Biochemist: The problem here is a mixed surface. The target, a spore coat protein from Bacillaceae, offers acidic side chains on its helices, greasy ones close beside them, and a neighbouring loop with prolines and polar amides. A binder has to satisfy charge, grease and hydrogen bonding all at once. These are the two chains.

Target sequence: MRALPSVDLGIMAEHLAAHEGVINKLQYYHSIASNQILKDILSLQTEIMLNHVEVMSSFINPRINQELNVPPLDIYQDVSFNFDSNDYQYHDNWITLETHNTAKCMANQNYVSSLMMKDARVKKAHEEMALQQAHIQELYGRLISMMDWSYVPQSSIDSQTKTYQFYNQVFQWQ
Starting binder, 80 residues: GDDDEEEDAALRQYALRALRRAINRMKKTGDYDPEALKAAEELYEKVKAGKVKQKPKELAKAVYKALANDDKELLIFLLQ

Structure prediction before any mutation:
Amino acid sequence: MRALPSVDLGIMAEHLAAHEGVINKLQYYHSIASNQILKDILSLQTEIMLNHVEVMSSFINPRINQELNVPPLDIYQDVSFNFDSNDYQYHDNWITLETHNTAKCMANQNYVSSLMMKDARVKKAHEEMALQQAHIQELYGRLISMMDWSYVPQSSIDSQTKTYQFYNQVFQWQ
Amino acid sequence: GDDDEEEDAALRQYALRALRRAINRMKKTGDYDPEALKAAEELYEKVKAGKVKQKPKELAKAVYKALANDDKELLIFLLQ
């Protein structure tokens, strides 16, 4: 039996509550989503989060003899972005925008939590969990871009040139 | 190297956990294909005993795919 640092336990208790809520939300979204790419991302995010819950439970259970690892992301089925999957209903748009933000926030929160945690294994696991949610965020972002569900304004070449010239004087790039 | 052994162990752990989760879900709901449950239970014991033919990454990928798609034939294939 081993005790965790209080900060590690407290943060994981908060993360477990968040995982419960998000997993249920993702499962509901999967049940109503029509776009196959969206459904595939939802399924992947659900599976990685179910794994993250199991990993956290292995750290919290004081009687467990074998702590779990976060598996490599590449064991999961790749999400295919092909044009045959462009069918969608109106709610697929806002579901994708909402889950994109969810994955972004979870990536950020997992990484910030890892910086506060003290147990080396708990810390490493949350770093890996953060990167896995960041990958999910990029998948949603790619779908958003493919479907034109957001507007991405561009800067000007003039602004880029001025920025480069200013910091070239500071850092001597050329 | 040492990183490869740690990755292999993690992949085997994933396969065991995923199978256990699926077995528990089937038994709790009571709504399951008996062949799928039997295959999952047999595969769990075979993985635990280290007697599967597949490399750990191939095993983990196949277990994920079989469970995500309710593919009992893939589970049965992995027993061979």
């Amino acid at each position: 039996m081993r005790a965790l640092p209080s900060v590690d336990l407290g943060i994981m208790a908060e993360h477990l509550a968040a995982h419960e809520g998000v997993i249920n939300k993702l499962q509901y979204y999967h049940s109503i989503a029509s776009n196959q790419i969206l459904k595939d991302i939802l399924s992947l995010q659900t599976e990685i989060m179910l794994n993250h819950v199991e990993v956290m439970s292995s750290f919290i259970n004081p009687r467990i003899n074998q702590e779990l690892n976060v598996p490599p992301l590449d064991i999961y089925q790749d999400v295919s972005f092909n044009f045959d999957s462009n069918d969608y209903q109106y709610h697929d748009n806002w579901i994708t925008l909402e889950t994109h933000n969810t994955a972004k926030c979870m990536a950020n929160q997992n990484y910030v939590s890892s910086l506060m945690m003290k147990d080396a294994r708990v810390k490493k696991a949350h770093e890996e969990m953060a990167l896995q949610q960041a990958h999910i965020q990029e998948l949603y972002g790619r779908l958003i871009s493919m479907m034109d569900w957001s507007y991405v304004p561009q800067s000007s070449i003039d602004s880029q040139t001025k920025t480069y010239q200013f910091y070239n004087q500071v850092f001597q790039w050329q | 190297g040492d990183d490869d052994e740690e990755e292999d162990a993690a992949l085997r752990q994933y396969a065991l956990r995923a199978l256990r989760r699926a077995i528990n879900r089937m038994k709790k709901t009571g709504d399951y294909d008996p062949e799928a449950l039997k295959a999952a239970e047999e595969l769990y014991e075979k993985v635990k005993a280290g007697k599967v033919k597949q490399k750990p990454k191939e095993l983990a990928k196949a277990v994920y795919k079989a469970l995500a798609n309710d593919d009992k034939e893939l589970l049965i294939f992995l027993l061979q």

Structural biologist: On the target's helices the acids are E47, E54 and D74, with L44, L50 and I75 nearby. The loops bring Q66, E67, L68, N69, P71 and P72, then Y76 and Q77. One caution: every structure and every binding result we discuss is calculated by a model, and none has been measured.

Biochemist: Take the first variant, Y64F with A60K, both on the binder's helix 3. Is predicted binding higher or lower than for the starting design?

Structural biologist: Lower, by prediction. The starting design, our first parent, has no confidently predicted pose, and neither does this variant, so I can't assign either residue a role before or after. The contacts don't explain the drop, and the two swaps can't be separated. The parent stays.

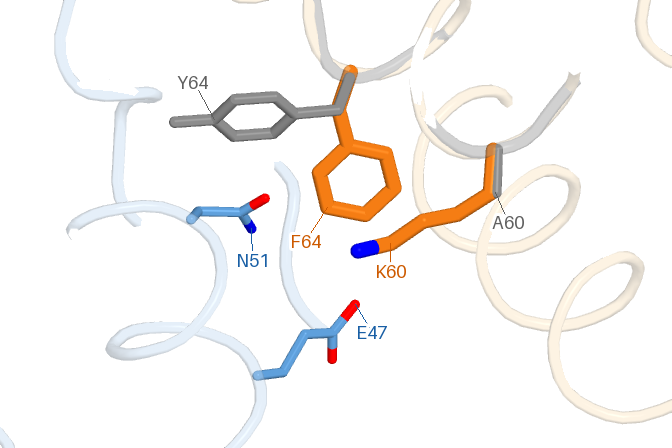
Close-up of Y64F and A60K, with the old binder laid onto the new pose: old side chains gray, new ones orange, and the target's E47 and N51 blue. In every panel, a dashed line is a polar contact in that particular model; the text goes by what most predictions agree on, which may be fewer bonds.

Biochemist: Next, helix 1 of the binder: Y14R and R17N together. One swap adds a positive charge and the other removes one. Would the pair compromise the hold on the target?

Structural biologist: Yes, the predicted hold probably weakens. There is still no dependable pose on either side of the change, so what Y14 and R17 touch remains unknown, and so does which swap matters. We keep the same parent.

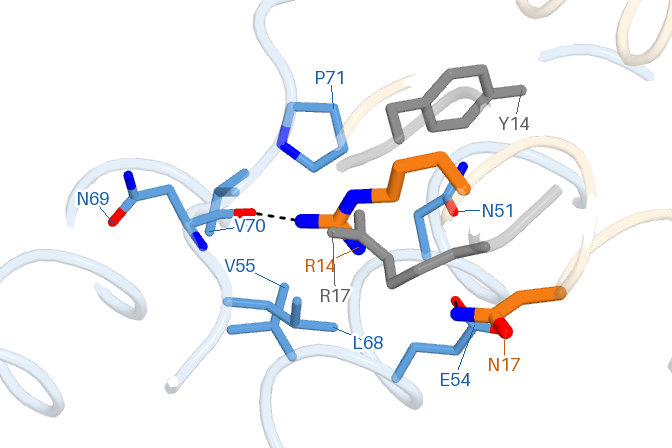
Close-up of Y14R and R17N near the target's N51, E54, V55, L68, N69, V70 and P71.

Biochemist: Now a triple: Y14F and R21Y on helix 1, plus K65D on helix 3. Does it make the binder stick better?

Structural biologist: No, the model expects worse binding. Again there is no trustworthy pose to read contacts from. R21Y and K65D both strip positive charge from the binder, which may suit an acidic target surface poorly, but that is an inference about three swaps made at once. The parent is unchanged.

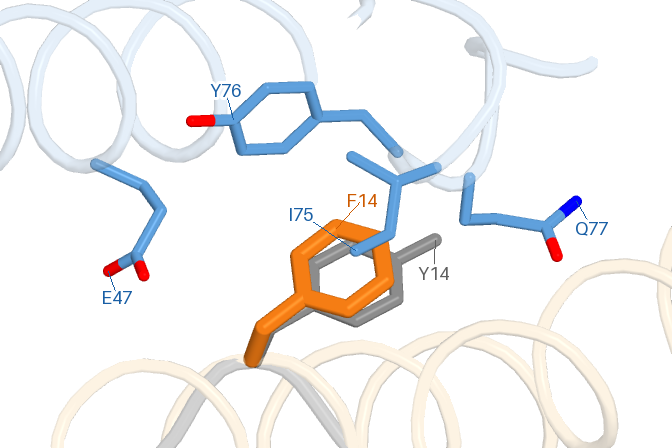
Close-up of Y14F, with the old binder laid onto the new pose, near the target's E47, I75, Y76 and Q77.

Biochemist: True or false: R21A, alone on helix 1, would boost the binder's affinity for the target.

Structural biologist: False; predicted affinity goes down. This one is a single swap, so the loss belongs to R21. With no confident pose I can't name its partner, though giving up a positive charge near an acidic surface is a plausible reason. The parent keeps its arginine.

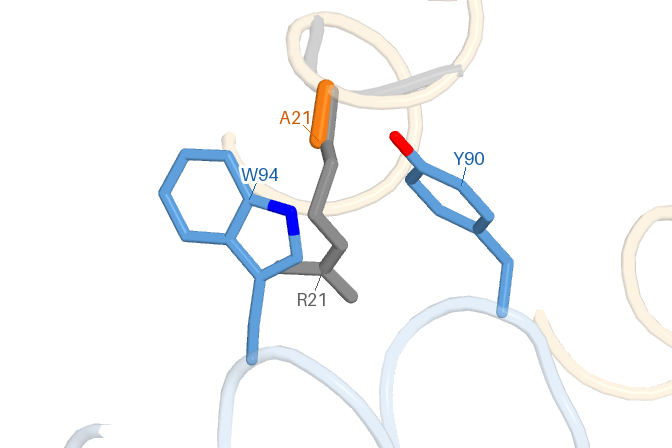
Close-up of R21A, with the old binder laid onto the new pose, near the target's Y90 and W94.

Biochemist: Helix 2 next. A36M trades a small apolar side chain for a long one. Is predicted binding higher or lower?

Structural biologist: Higher. The complex now has a confidently predicted pose, yet M36 makes no lasting contact with the target in it. The contacts therefore don't explain the gain; an effect inside the binder itself is possible but not shown. A36M is carried forward, and from here we can read the parent's interface.

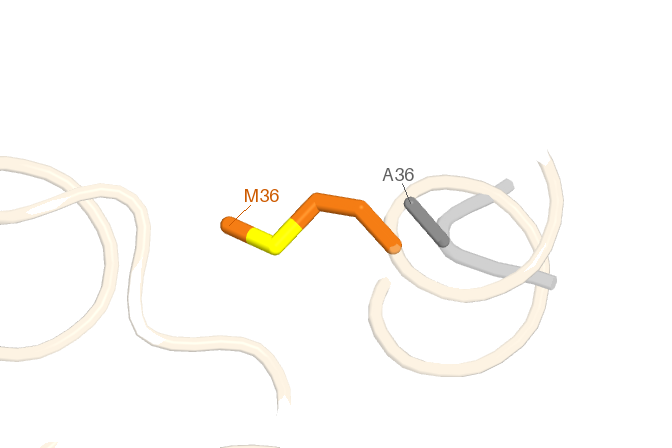
Close-up of A36M, with no target residue close enough to be drawn.

Biochemist: With that parent, try Y64F by itself on helix 3. It removes only a hydroxyl. Does that compromise the hold?

Structural biologist: Yes, the predicted hold is likely weaker. In the parent, Y64 lies against the target's E47, Y76 and Q77. With F64 the confident pose disappears, so there are no new contacts to compare. My inference is that the hydroxyl suits a spot lined by an acid and an amide better than a bare ring does. The swap is dropped.

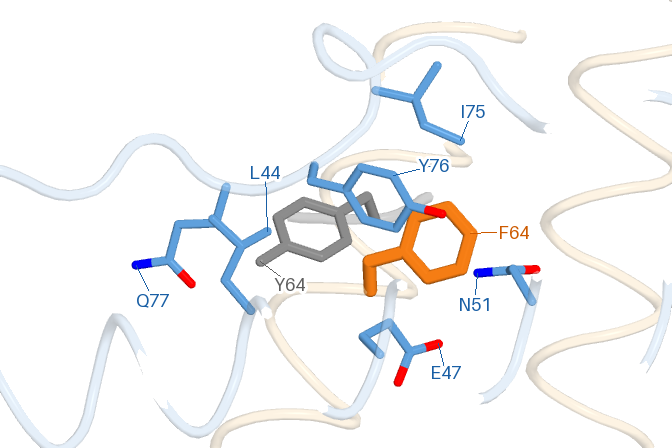
Close-up of Y64F near the target's L44, E47, N51, I75, Y76 and Q77.

Biochemist: Back to helix 1, near its start: A9I, a larger greasy side chain. Does it help the binder stick?

Structural biologist: Yes, the model favors it. A9 has no steady contact with the target, whereas I9 just reaches Q66 and N69. Elsewhere, the binder's Y14 now rests against E47. The extra apolar surface may help, though the new touches are light. A9I joins the parent.

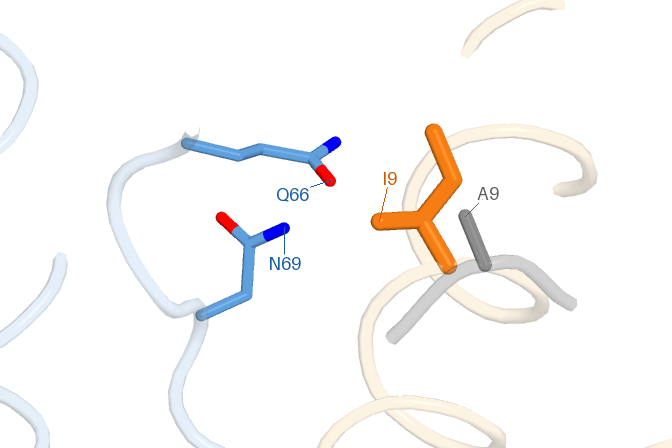
Close-up of A9I near the target's Q66 and N69.

Biochemist: True or false: E6I together with R17T, both on helix 1, would boost affinity. Each replaces a charged side chain with an uncharged one.

Structural biologist: False; predicted affinity falls. In the parent, E6 forms a salt bridge with the target's K124, and R17 forms one with E54 while also packing against it. I6 offers only light contact with Q66, E67, N69 and R121. T17 still packs on E54 but can't pair with its charge, and Y14 loses its contact with E47. Two lost charge pairs are a reasonable explanation, shared between the swaps. The parent keeps E6 and R17.

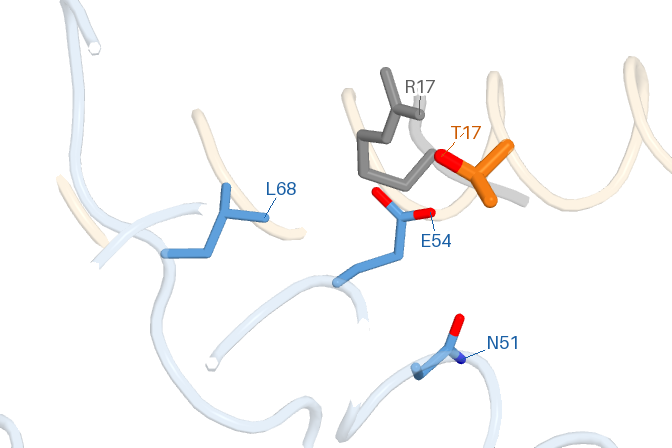
Close-up of R17T near the target's N51, E54 and L68.

Biochemist: A68L sits toward the end of helix 3, and it is a single swap. Higher or lower predicted binding?

Structural biologist: Neither; it comes out essentially the same. A68 has no steady target contact, and L68 only grazes the target's S43. A greasy side chain gains little from a slight touch on a small polar residue, which would fit a flat result. It isn't carried forward.

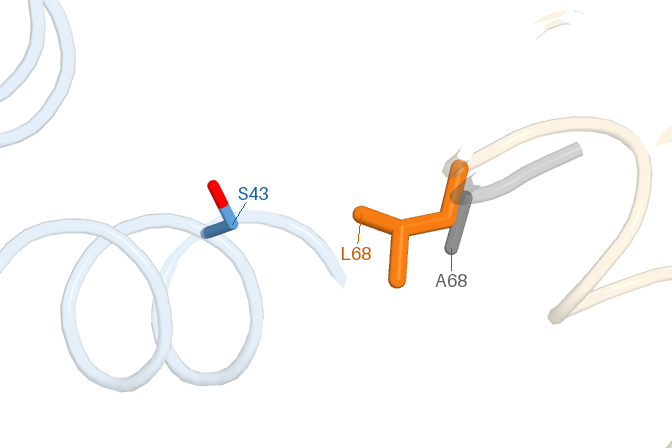
Close-up of A68L near the target's S43.

Biochemist: Here is a broader change: E7Y and R17N on helix 1, with A60F on helix 3. Would this compromise the hold?

Structural biologist: Yes, and the predicted loss is large. In the parent, E7 packs on the target's P72, R17 packs on and salt-bridges E54, and A60 packs on I75. The variant has no confident pose, so all of those contacts go unreplaced. One possible factor is bulk: phenylalanine may not fit where a small alanine meets I75. Still, three swaps came together and none can be blamed alone. The parent stands.

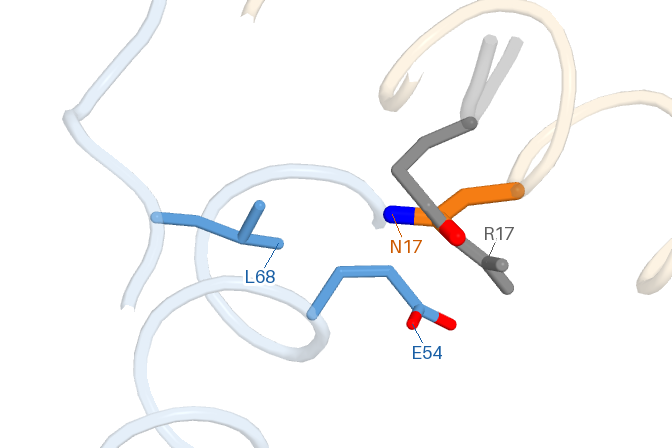
Close-up of R17N near the target's E54 and L68.

Biochemist: K61W is a single swap on helix 3, putting a big aromatic where there was a flexible charged chain. Does it improve binding?

Structural biologist: No, predicted binding becomes much worse. K61 packs against the target's I75 in the parent, and with W61 no confident pose remains. Tryptophan might look attractive beside a greasy residue, but its rigid bulk may not fit here. Since nothing else changed, the loss does trace to this swap. K61 stays in the parent.

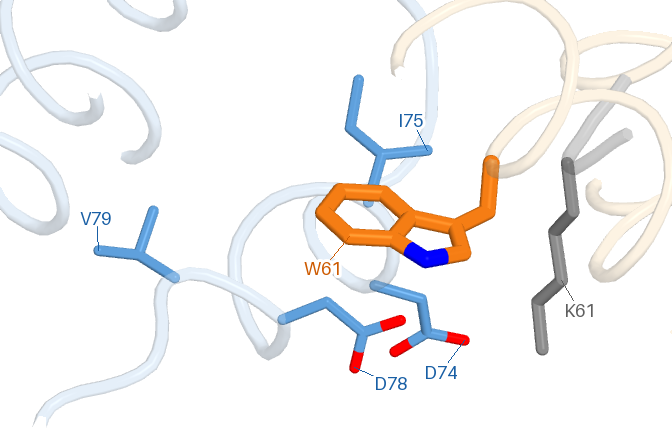
Close-up of K61W near the target's D74, I75, D78 and V79.

Biochemist: Let's return to E6I and R17T, this time with A18R added on the same helix. True or false: this variant boosts affinity over the parent.

Structural biologist: True; predicted affinity goes up. I6 only brushes N69, and T17 only brushes E54 and L68, so the salt bridges to K124 and E54 are gone. But A18, which barely meets E47, becomes R18 with a salt bridge to that acid. The binder's Q13 also gains a hydrogen bond to N69, while Y14 loses its contact with E47 and R21 its packing on E54.

Biochemist: The first two swaps alone scored below this same parent. Does that isolate A18R?

Structural biologist: In this setting, yes. Adding A18R to the pair turns a predicted loss into a predicted gain, and a positive charge facing E47 is the likely reason. All three swaps are carried forward.

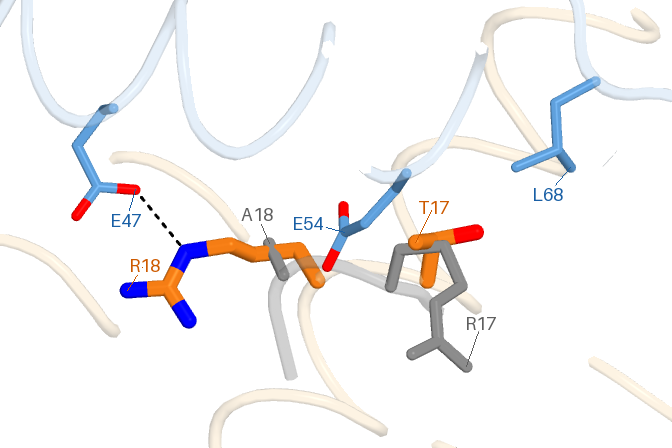
Close-up of R17T and A18R near the target's E47, E54 and L68.

Biochemist: From that new parent, take I9A, Q13D and Y14F, all on helix 1. Higher or lower?

Structural biologist: Much lower, by prediction. In the parent, I9 lightly touches Q66 and N69. Q13 packs on L68, and its side chain hydrogen-bonds to N69 and to the backbone of E67 and N69. Y14 packs on P71, I75 and Y76. The variant has no confident pose to set against that. Q13D places an acid close to the target's E67, which may repel it, but the three swaps can't be told apart. The parent is retained.

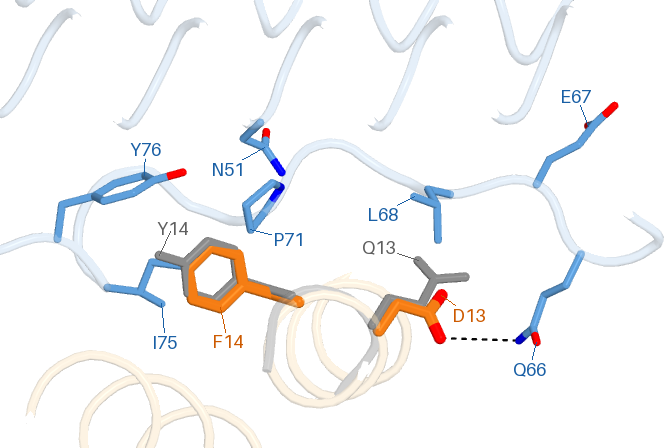
Close-up of Y14F and Q13D near the target's N51, Q66, E67, L68, P71, I75 and Y76.

Biochemist: R21E on helix 1 with K57N on helix 3: one charge reversed, one removed. Does the hold suffer?

Structural biologist: Yes, severely, according to the model. R21 salt-bridges both E47 and E54 and packs on L50, while K57 salt-bridges D74. The variant loses its confident pose. An acid at 21 would face two acids on the target, so repulsion is a sensible inference, although K57N may contribute too. Neither swap is kept.

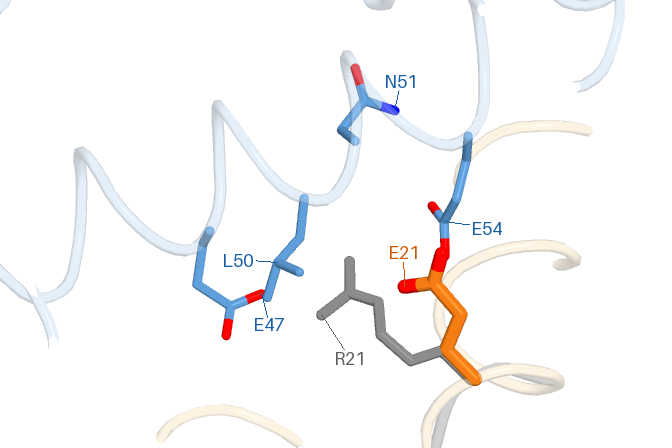
Close-up of R21E, with the variant laid onto the earlier design's pose, near the target's E47, L50, N51 and E54.

Biochemist: What about R18H and R21Y on helix 1 with K65Q on helix 3? Does that make the binder stick better?

Structural biologist: No, predicted binding is far worse. The parent's R18 pairs with E47, R21 pairs with E47 and E54 and packs on L50, and K65 just touches Q77. No confident pose survives the change. Histidine is mostly uncharged near neutral pH and tyrosine is neutral, so the acids probably lose their partners. That is a shared explanation, not a verdict on any one swap. We stay with the parent.

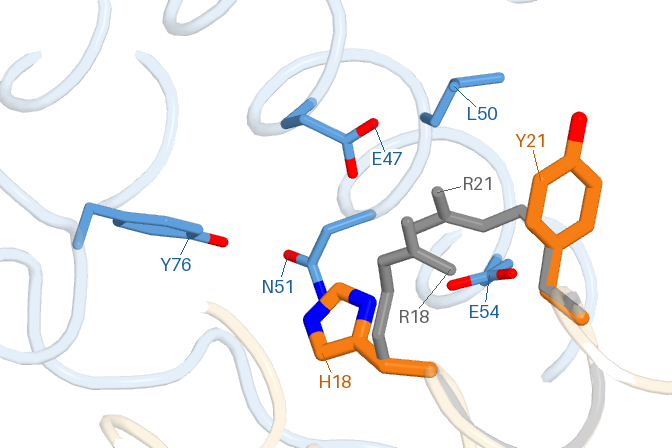
Close-up of R21Y and R18H, with the variant laid onto the earlier design's pose, near the target's E47, L50, N51, E54 and Y76.

Biochemist: True or false: A10G and Y14F on helix 1, with Y64R on helix 3, would boost affinity. The arginine adds a charge near E47.

Structural biologist: False; predicted affinity drops a long way, even though many contacts can still be read. R64 does gain a salt bridge with E47 and a hydrogen bond to the backbone of I75, and it still packs on E47 and Y76, but it loses Q77. F14 keeps P71 and I75 but loses Y76. G10 only skims N69, which A10 packs against. Q13 gives up its packing on L68 and its bonds to the backbone of E67 and N69, packing on Q66 instead, while R21 adds packing on E54. The new charge pair apparently doesn't repay those losses, and the blame is shared. The parent is unchanged.

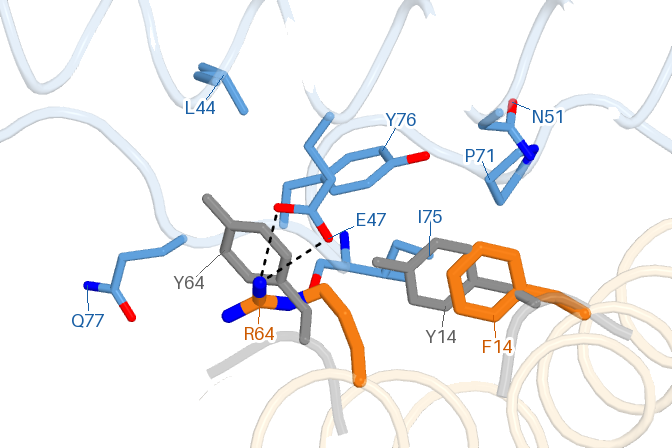
Close-up of Y64R and Y14F near the target's L44, E47, N51, P71, I75, Y76 and Q77.

Biochemist: A15V on helix 1 and A68L on helix 3 both enlarge an alanine. Is predicted binding higher or lower than the parent's?

Structural biologist: Higher. V15, like A15, has no steady target contact. L68 goes from no steady contact to a faint one with E47, and A10 loses its packing on N69. Those contacts don't account for the gain. A68L alone was neutral in an earlier parent, but the background has changed since, so I can't credit either swap separately. Both are carried forward.

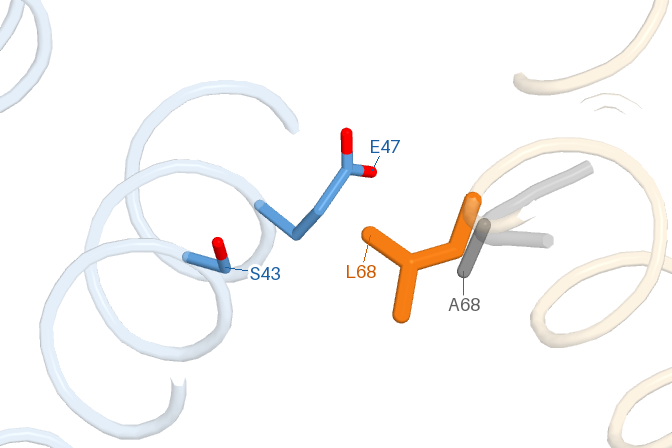
Close-up of A68L near the target's S43 and E47.

Biochemist: So which design is the overall best?

Structural biologist: This last one. It carries A36M, A9I, E6I, R17T, A18R, A15V and A68L, and is predicted to bind far better than the starting design, with a confident interface.

Final binder: GDDDEIEDIALRQYVLTRLRRAINRMKKTGDYDPEMLKAAEELYEKVKAGKVKQKPKELAKAVYKALLNDDKELLIFLLQ

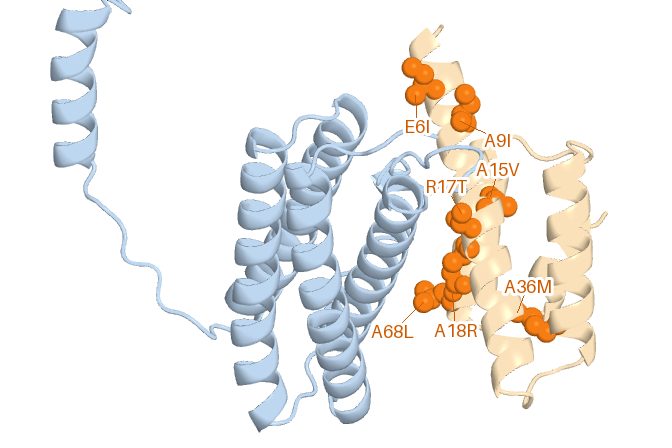
The whole final complex, with the target pale blue, the binder pale orange, and the side chains that differ from the start shown as orange spheres.

Biochemist: What, then, does this target want from a binder?

Structural biologist: The predictions favor positive charge facing the acidic helices. R21 pairs with E47 and E54, R18 with E47, and K57 with D74. Losing R21 alone already hurts, and every variant that changes it does worse. R18 is supported by its own comparison; K57 was only tested alongside R21E, so its case is softer. Position 17 is more forgiving: threonine is acceptable once R18 is present.

Biochemist: And the loop and the greasy patch?

Structural biologist: Q13 suits the loop, bonding to E67 and N69 and packing on L68. Tyrosine is favored at 64, where phenylalanine alone is worse. It also looks right at 14, against P71, I75 and Y76, though every swap there came with others. E7 and L11 cover P72, and A60 and K61 cover I75.

Biochemist: What should a designer avoid?

Structural biologist: Avoid acids facing E47 and E54, and tryptophan at 61. Be wary of large side chains at 60, where lysine and phenylalanine appeared only in losing combinations. Finally, don't judge a swap by target contacts alone: A36M is predicted to help without touching the target, and why it does remains open.